# Design review: a minibinder for ribosomal protein L30

## The site and its chemical problem

This site asks a binder to do two things at once. Its center is greasy and aromatic, with two adjacent phenylalanines, while its edges carry lysines, acids, a glutamine and exposed backbone. A binder must cover the aromatic rings and still offer polar partners around them.

The target is the 50S ribosomal protein L30 from Candidatus Woesearchaeota; the sequence may be one domain of it. The binder is a 74-residue minibinder. Interfaces here are model-generated and their binding effects come from a scoring model, so nothing below is measured.

Target sequence: MADGEDQIAEIKKNLKEDKIVIGTKEVMRELQKGGLSKIFFASNPSAKTEGDISSYARVIGCPTEKLAIPNDELGTVCKKQFFISVVGIKK

Starting binder: GLEENRAEIIAAVLELAASGEDREIDFELEDSDGEEYPVRAIKEDGKITVWPDDEMEDAEELHRVAQETIAAVQ

Predicted starting complex, target first:
């Protein structure tokens, strides 16, 4: 399972376990502390957000993946009333 | 700035509260950098919600302003 359904299922599983960090500021903060094992982008993050987070993730060694769903659908998946461009899975 | 963004959020909630029907208002707000971010204000089944963009620097505060305004208009 390596398609969008697997990625969404992984997010939902970790959300139930309270292991999801949601949002650009929160993901960057946790990433800089080395607390994330994986990062998911929505299909449509701003170039700045994607660039900044990907650069730090590369330095830290945190893998990133891009979802097939846009930020409004990712908000719904995370049960938040926000457009969500990025989430992270806690170590 | 934030004061203008608060005012736009409040205005959207008030417009939906005055509406006799379900509808959606999509608009954009500016960060201090001049970057524009989408906001969705929606009335569905008579219930109002507001969706700011997580990339916006004041997203959580704007969400809080929306929630306070929604509670006030019930």
């Amino acid at each position: 399972m390596a398609d969008g359904e697997d990625q969404i299922a992984e997010i939902k599983k970790n959300l139930k376990e309270d292991k999801i960090v949601i949002g650009t500021k929160e993901v960057m903060r946790e990433l800089q502390k080395g607390g994330l094992s994986k990062i998911f982008f929505a299909s449509n993050p701003s170039a700045k957000t994607e660039g900044d987070i990907s650069s730090y993730a590369r330095v830290i060694g945190c893998p990133t993946e891009k979802l097939a769903i846009p930020n409004d659908e990712l908000g719904t998946v995370c049960k938040k009333q926000f457009f969500i461009s990025v989430v992270g899975i806690k170590k | 700035g934030l004061e203008e963004n608060r005012a736009e959020i409040i205005a959207a909630v008030l417009e939906l509260a005055a509406s006799g029907e379900d509808r959606e208002i999509d608009f954009e707000l500016e960060d201090s950098d001049g970057e524009e971010y989408p906001v969705r204000a929606i009335k569905e089944d008579g219930k109002i919600t507001v969706w700011p963009d997580d990339e916006m620097e004041d997203a959580e505060e704007l969400h809080r302003v929306a929630q306070e305004t929604i509670a006030a208009v019930q």

In the starting model, binder strands 2 and 3 cover the target's Phe83, Phe82 and Gln81. The loop after strand 3 reaches the target's Thr24, Lys25, Ser46 and Ser85, and helix 2 lies near the target's Glu26, Gln81 and Phe82. Each candidate below carries one mutation on the current template, and replaces it only if its predicted binding is better.

## Tyrosine 37 to leucine

Tyr37 sits in binder strand 2 and has no steady contact with the target. The mutation trades a polar-tipped aromatic for a smaller aliphatic side chain.

Predicted affinity falls sharply, and the template stays. The model no longer settles on a trustworthy interface. Since Tyr37 touches nothing on the target, contacts cannot explain the loss.

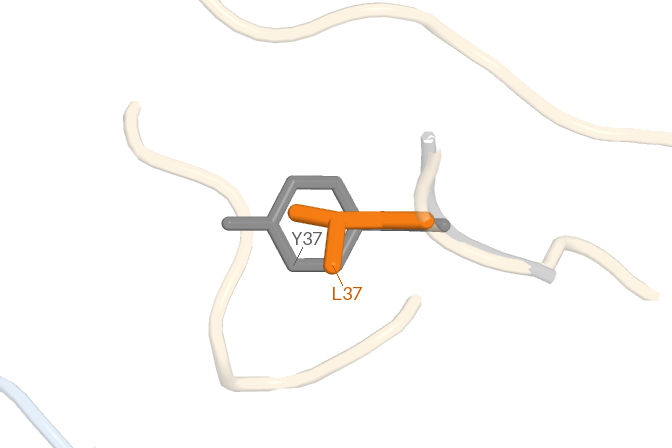
Tyrosine 37 to leucine in the binder, old side chain gray and new one orange; target residues would be blue, but none is close enough to be drawn. The close-ups each come from a single predicted structure, whose polar contacts are dashed; only those that persist from model to model count as bonds in the text.

## Aspartate 26 to asparagine

Asp26 lies in binder strand 1, also without steady target contact. Asparagine keeps much the same size but removes the negative charge.

This candidate is superior by the score and becomes the template. Asn26 still makes no steady contact, so the predicted gain has no visible source at the interface. A less negative binder may play a part, but that is only a guess.

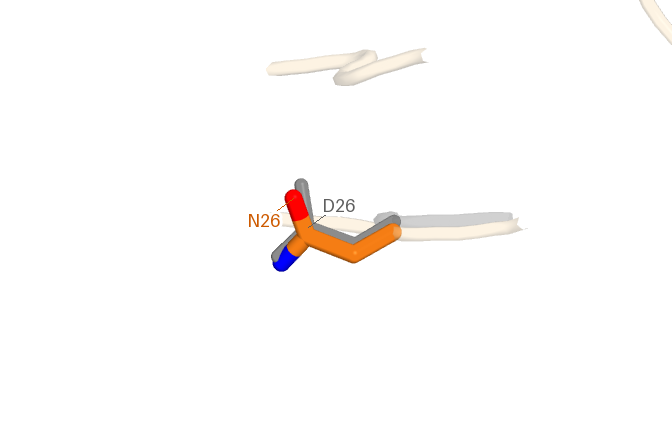
Aspartate 26 to asparagine in the binder, with no target residue close enough to be drawn.

## Tryptophan 51 to threonine

Trp51, in binder strand 3, packs against the target's Gly75, Gln81 and Phe82. Threonine is far smaller and has no aromatic ring.

Computed binding goes down by a wide margin, so the template is kept. No dependable interface is modelled for Thr51. The likely reason is the lost aromatic surface, which a small side chain cannot replace.

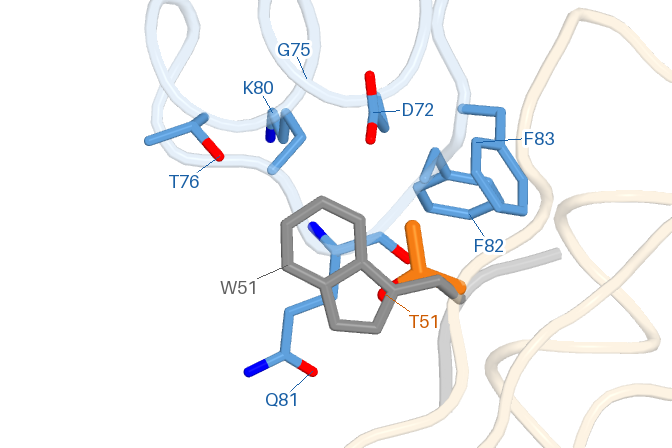
Tryptophan 51 to threonine, the variant laid onto the template's pose, near the target's Asp72, Gly75, Gln81, Phe82 and Phe83.

## Glutamate 60 to serine

Glu60, on binder helix 2, sits close to the target's Glu26, two like charges side by side. Serine removes the binder's half of that pair.

Predicted affinity is lower, and the template does not change. Ser60 only grazes the target's Glu26 and Phe82, while the binder's His63 gains packing on the target's Gln81. Relieving the apparent repulsion does not pay here, and the contacts do not show why.

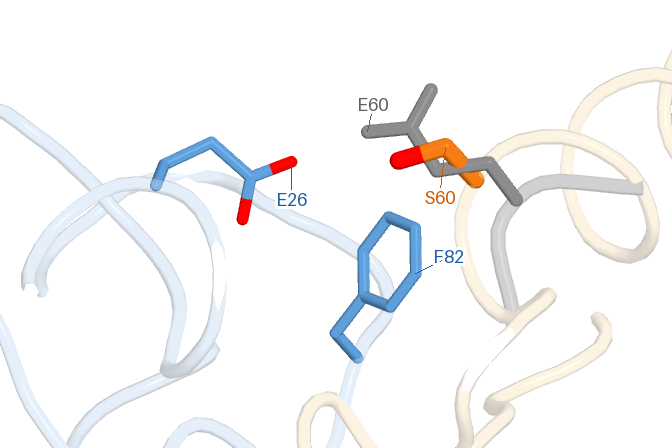
Glutamate 60 to serine, near the target's Glu26 and Phe82.

## Histidine 63 to phenylalanine

His63, also on helix 2, hydrogen-bonds to the target's Gln81 and packs against the target's Phe82. Phenylalanine is similarly aromatic but cannot form a side-chain hydrogen bond of that kind.

The candidate is far inferior by the score; the template remains. Phe63 still packs against Phe82, but the bond to Gln81 is gone. Losing that polar partner is a plausible cause.

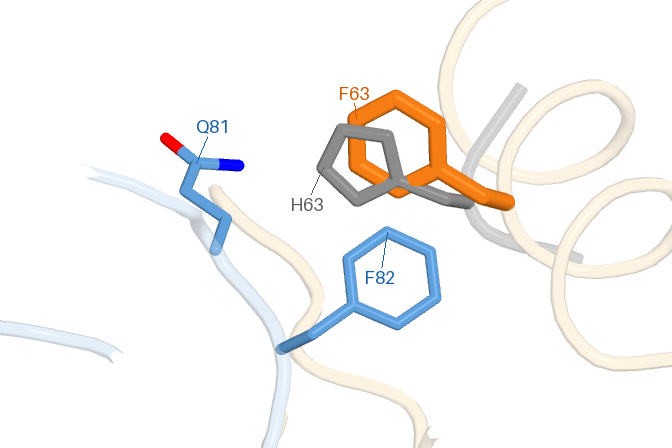
Histidine 63 to phenylalanine, near the target's Gln81 and Phe82.

## Arginine 40 to serine

Arg40, in binder strand 2, forms a salt bridge with the target's Asp72 and packs against the target's Phe83. Serine is short and uncharged.

A steep drop in predicted affinity follows, and the template is retained. The model gives no reliable interface for Ser40. Serine can supply neither the positive charge nor the long side chain, which probably accounts for the loss.

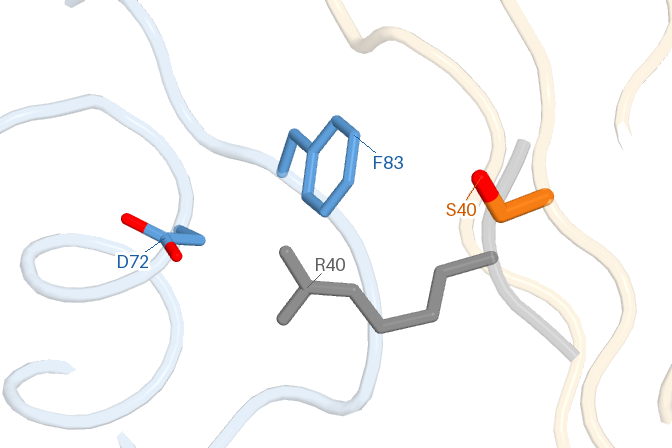
Arginine 40 to serine, near the target's Asp72 and Phe83.

## Aspartate 54 to asparagine

Asp54 sits in the loop after binder strand 3. Its side chain hydrogen-bonds to the target's Thr24 and to the backbone of Thr24 and Ser85. It also packs on the target's Gly23, Ile84 and Ser85, and its backbone bonds to that of the target's Phe83. Asparagine is nearly the same size but neutral.

By the score this is much worse, and the template stands. The interface is no longer modelled with confidence. With size almost unchanged, the loss of the negative charge is the likeliest reason.

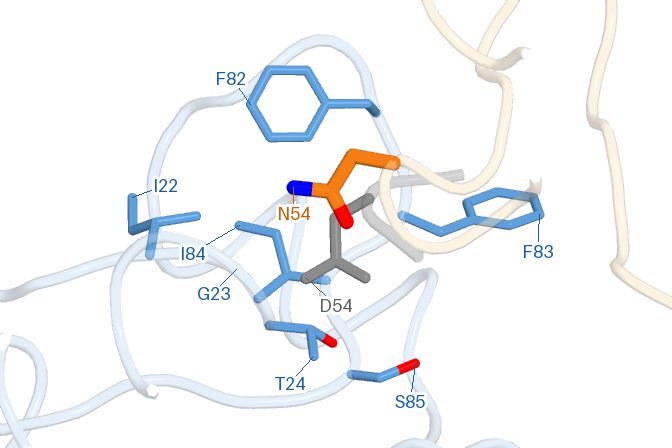
Aspartate 54 to asparagine, near the target's Gly23, Thr24, Phe83, Ile84 and Ser85.

## Proline 38 to lysine

Pro38, in binder strand 2, packs against the target's Phe83. Lysine replaces a compact nonpolar side chain with a long charged one.

Computed binding falls heavily, leaving the template as it was. Lys38 makes only slight contact with Phe83. A charged chain is probably a poor substitute for nonpolar packing on an aromatic ring.

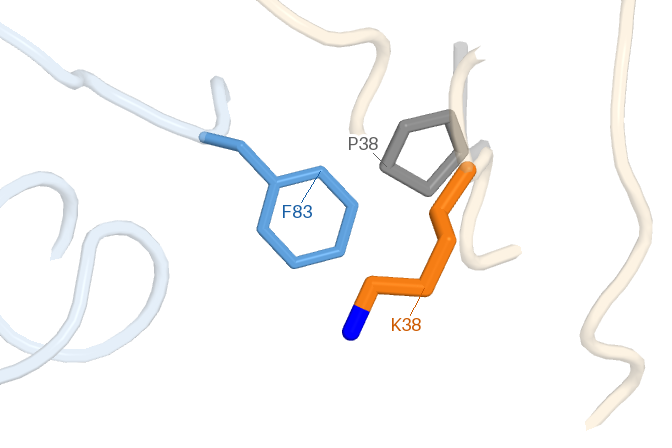
Proline 38 to lysine, near the target's Phe83.

## Aspartate 53 to serine

Asp53, at the end of binder strand 3, packs against the target's Phe83. Serine is smaller and polar but uncharged.

Predicted affinity rises, and this candidate is the new template. Ser53 itself has little contact with Phe83. Elsewhere, the binder's Trp51 now packs on Phe83 and Asp54 gains a hydrogen bond to the target's Ser85, while Glu55 loses packing on the target's Thr49. Taking a charge away from the aromatic ring may be what helps.

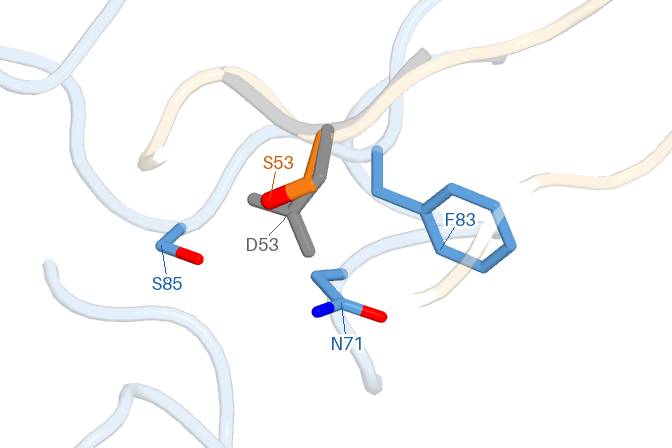
Aspartate 53 to serine, near the target's Asn71, Phe83 and Ser85.

## Methionine 56 to serine

Met56, in the binder loop before helix 2, has only marginal contact with the target's Lys25. Serine is smaller and polar.

The candidate scores far below the template, which is kept. Contact with Lys25 stays marginal, but the binder's Asp54 loses its packing on the target's Phe83, and His63 loses its hydrogen bond to the target's Gln81. Position 56 may need nonpolar bulk, though not for direct contact.

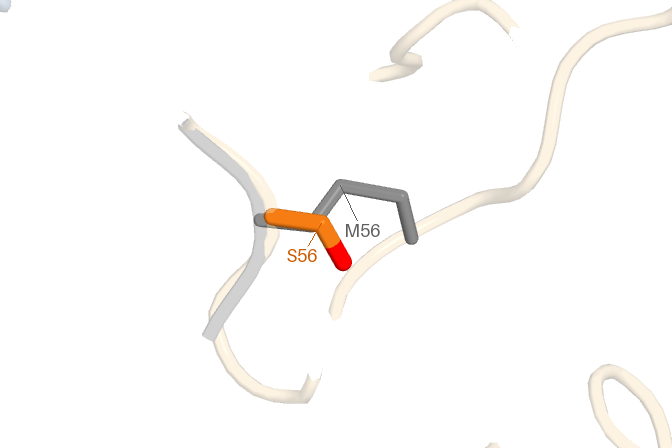
Methionine 56 to serine in the binder, with no target residue close enough to be drawn.

## Glutamine 67 to asparagine

Gln67, on binder helix 2, brushes the target's Gln81. Asparagine has the same polar group on a shorter side chain.

Predicted affinity is essentially unchanged, so the template stays. Asn67 no longer has steady target contact, which suggests that the original touch contributed little.

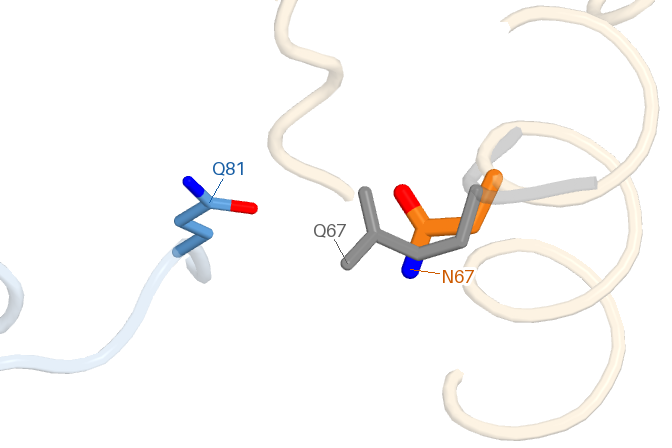
Glutamine 67 to asparagine, near the target's Gln81.

## Proline 52 to valine

Pro52, in binder strand 3, packs against the target's Phe82 and shares a backbone-to-backbone hydrogen bond with the target's Phe83. Valine is also nonpolar.

The score favors this candidate, which becomes the template. Val52 keeps both contacts. The binder's Trp51 gains packing on the target's Asp72, but Asp54 loses its packing on Phe83 and its side-chain bond to the side chain of the target's Ser85, and Ala59 loses packing on Phe82. This mixed balance does not explain the predicted gain.

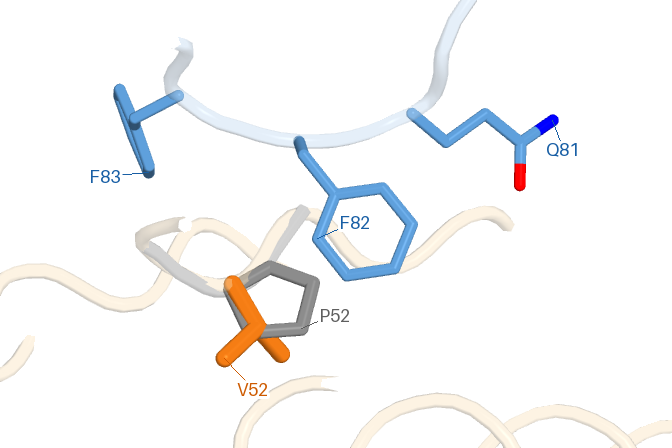
Proline 52 to valine, near the target's Gln81, Phe82 and Phe83.

## Tyrosine 37 to leucine, on the current template

The first mutation returns on a template that now carries Asn26, Ser53 and Val52. Tyr37 still has no steady target contact.

This time computed binding holds level, and the template is unchanged. Leu37 touches nothing steadily, although the binder's Asp33 gains a salt bridge with the target's Lys48 and Ala59 packs on the target's Phe82. The penalty seen earlier evidently depended on the template; which of the three changes removed it is unknown.

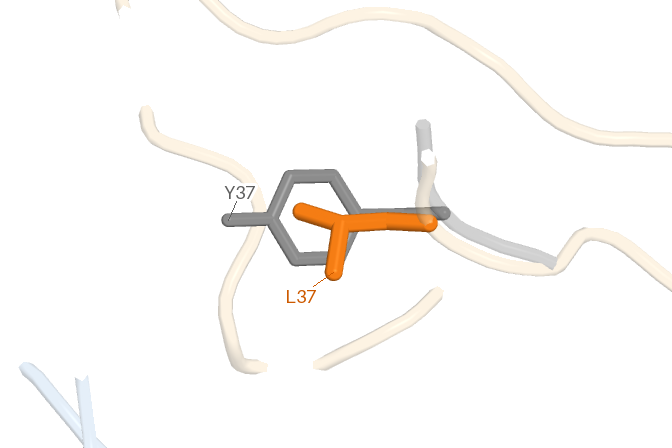
Tyrosine 37 to leucine on the later template, with no target residue close enough to be drawn.

## Alanine 66 to glycine

Ala66, on binder helix 2, has no steady target contact. Glycine removes its small side chain.

There is no real difference by the score, and the template stays. The binder's His63 loses its hydrogen bond to the target's Gln81, yet no predicted penalty follows. That bond alone therefore does not set the outcome.

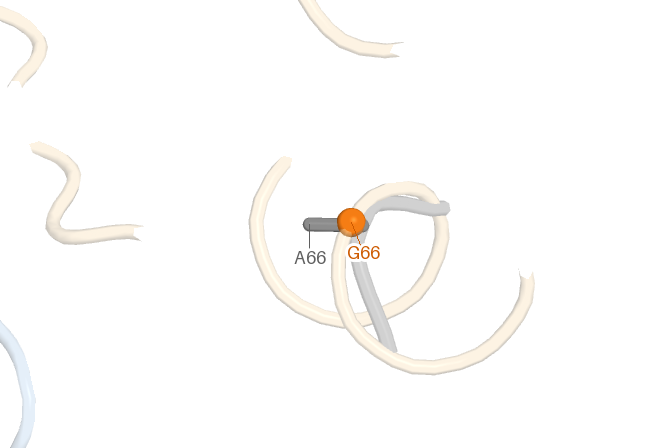
Alanine 66 to glycine in the binder, with no target residue close enough to be drawn.

## Serine 32 to proline

Ser32 lies in a binder loop, away from steady target contact. Proline is nonpolar and more rigid.

Predicted affinity barely moves; the template is retained. Pro32 makes no steady contact either, in keeping with a position outside the interface.

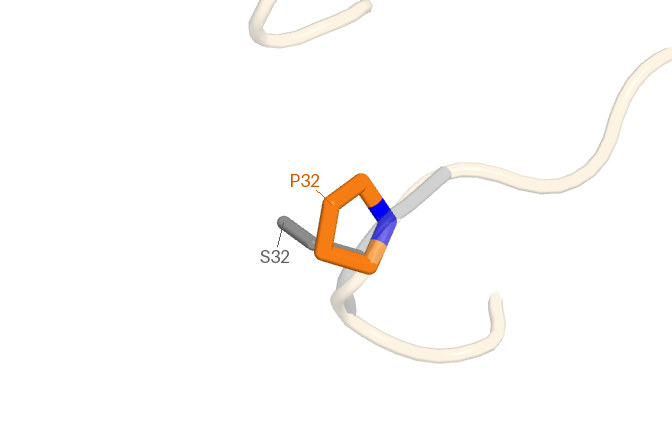
Serine 32 to proline in the binder, with no target residue close enough to be drawn.

## Methionine 56 to leucine

Met56 again has only faint contact with the target's Lys25. Leucine, unlike serine, keeps the position nonpolar and bulky.

The candidate is on a par with the template, which remains. Contact with Lys25 is still faint. Val52 gains a backbone-to-backbone hydrogen bond with the target's Gln81, and the binder's Ser53 and Asp54 pack on Phe83, while the binder's Thr49 loses packing on Gln81. Retained nonpolar bulk probably explains the tolerance.

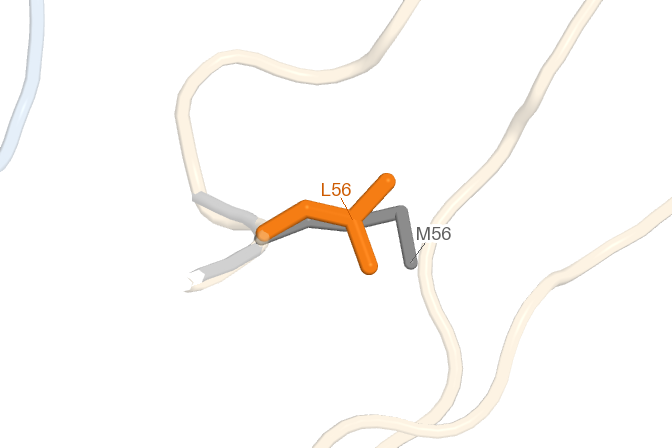
Methionine 56 to leucine in the binder, with no target residue close enough to be drawn.

## Glutamine 67 to serine

Gln67 still only skims the target's Gln81. Serine shortens the side chain further than asparagine did.

Computed binding neither gains nor loses appreciably, and the template holds. Ser67 has no steady contact, while the binder's Ala59 gains packing on the target's Phe82. Again, the edge contact at 67 seems dispensable.

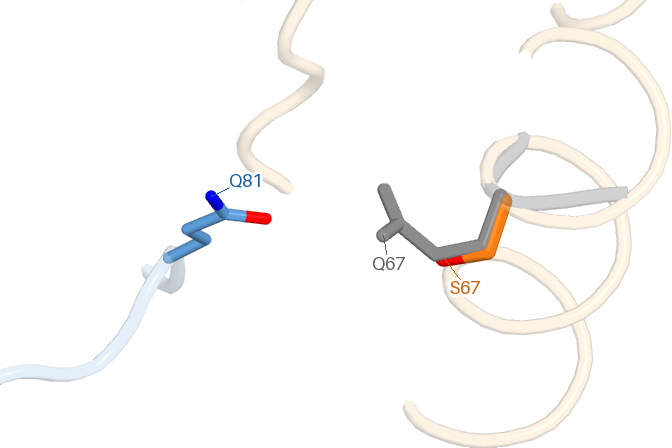
Glutamine 67 to serine, near the target's Gln81.

## Serine 53 to glutamate

Ser53 lies lightly against the target's Phe83. Glutamate restores a negative charge here, on a longer side chain than the original aspartate.

Predicted affinity plunges, and the template is kept. No credible interface is modelled. Charge beside the aromatic ring, added length, or both could be responsible.

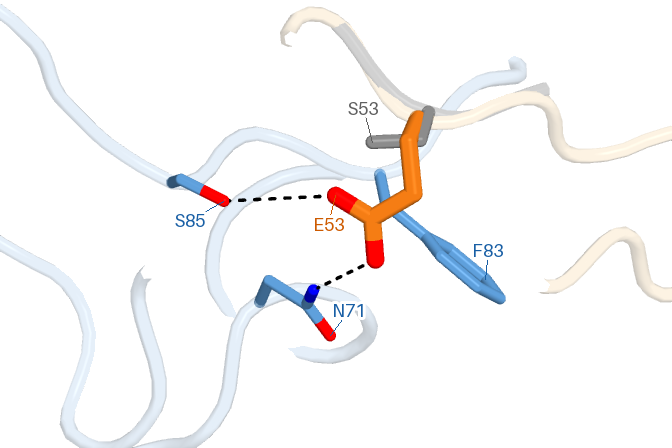
Serine 53 to glutamate, near the target's Asn71, Phe83 and Ser85.

## Serine 53 to glycine

At the same position, glycine removes the side chain altogether, including serine's polar group.

This too is much inferior by the score, so the template stands. Gly53 still touches Phe83 only lightly. The binder's Trp51 loses packing on the target's Gly75, Val52 loses packing on Phe82, and His63 loses its bond to Gln81. Small size alone is evidently not enough at 53; serine's side chain seems to matter.

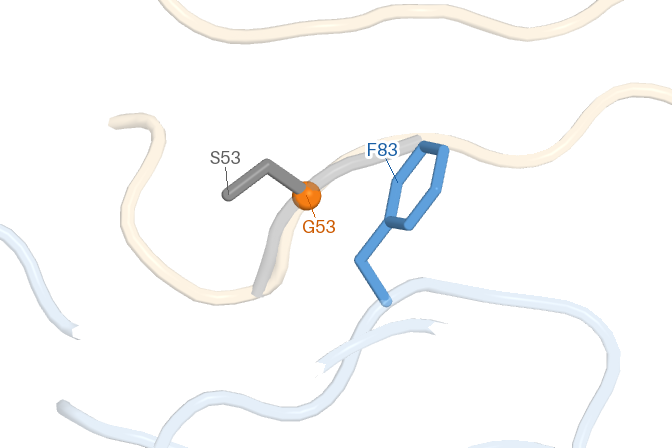
Serine 53 to glycine, near the target's Phe83.

## The resulting design

The best design overall is the template set by proline 52 to valine. It also carries aspartate 26 to asparagine and aspartate 53 to serine. Its predicted affinity is much higher than the starting design's, and its interface is modelled with confidence.

Final binder: GLEENRAEIIAAVLELAASGEDREINFELEDSDGEEYPVRAIKEDGKITVWVSDEMEDAEELHRVAQETIAAVQ

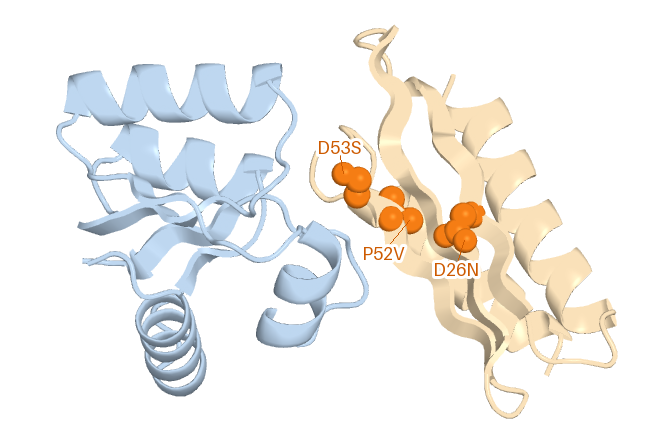
The whole final complex, target pale blue and binder pale orange, with the mutated side chains at 26, 52 and 53 as orange spheres.

## What this target wants from a binder

The predictions favor nonpolar and aromatic cover over the target's Phe82 and Phe83, framed by well-placed charges. Binder position 51 wants a large aromatic: tryptophan spans the target's Asp72, Gly75, Gln81, Phe82 and Phe83, and threonine fails badly. Position 38 favors compact, nonpolar proline over lysine. Position 52 accepts proline and does better with valine, both of which pack on Phe82.

The charges are specific. Position 40 favors arginine, which pairs with the target's Asp72. Position 54 favors aspartate, whose side chain bonds around the target's Thr24 and Ser85; even neutral asparagine is heavily penalized. Glu55 bonds to the target's Ser46, Thr49 and Ser85 in the final model, but it is untested. At 60, glutamate is preferred to serine despite the nearby Glu26, so an apparent like-charge clash is not a sure target for repair.

Position 53 is the most exacting: serine beats aspartate, while glutamate and glycine both fare far worse. A small, uncharged polar side chain is the safest reading. Histidine at 63 is much better than phenylalanine, probably because it can serve both Gln81 and Phe82, though the alanine 66 to glycine result shows that the Gln81 bond can disappear without a predicted cost.

Positions with little contact still deserve care. Position 56 tolerates leucine but not serine, and position 26 gains from asparagine for reasons the contacts do not reveal. Position 37 tolerates leucine only on the later template, so a failed mutation may merit another look once its surroundings change. Positions 32, 66 and 67 tolerate the changes tried, but offer no predicted gain. The main things to avoid are shrinking Trp51, neutralizing Arg40 or Asp54, and placing a charge at 38 or 53 against Phe83.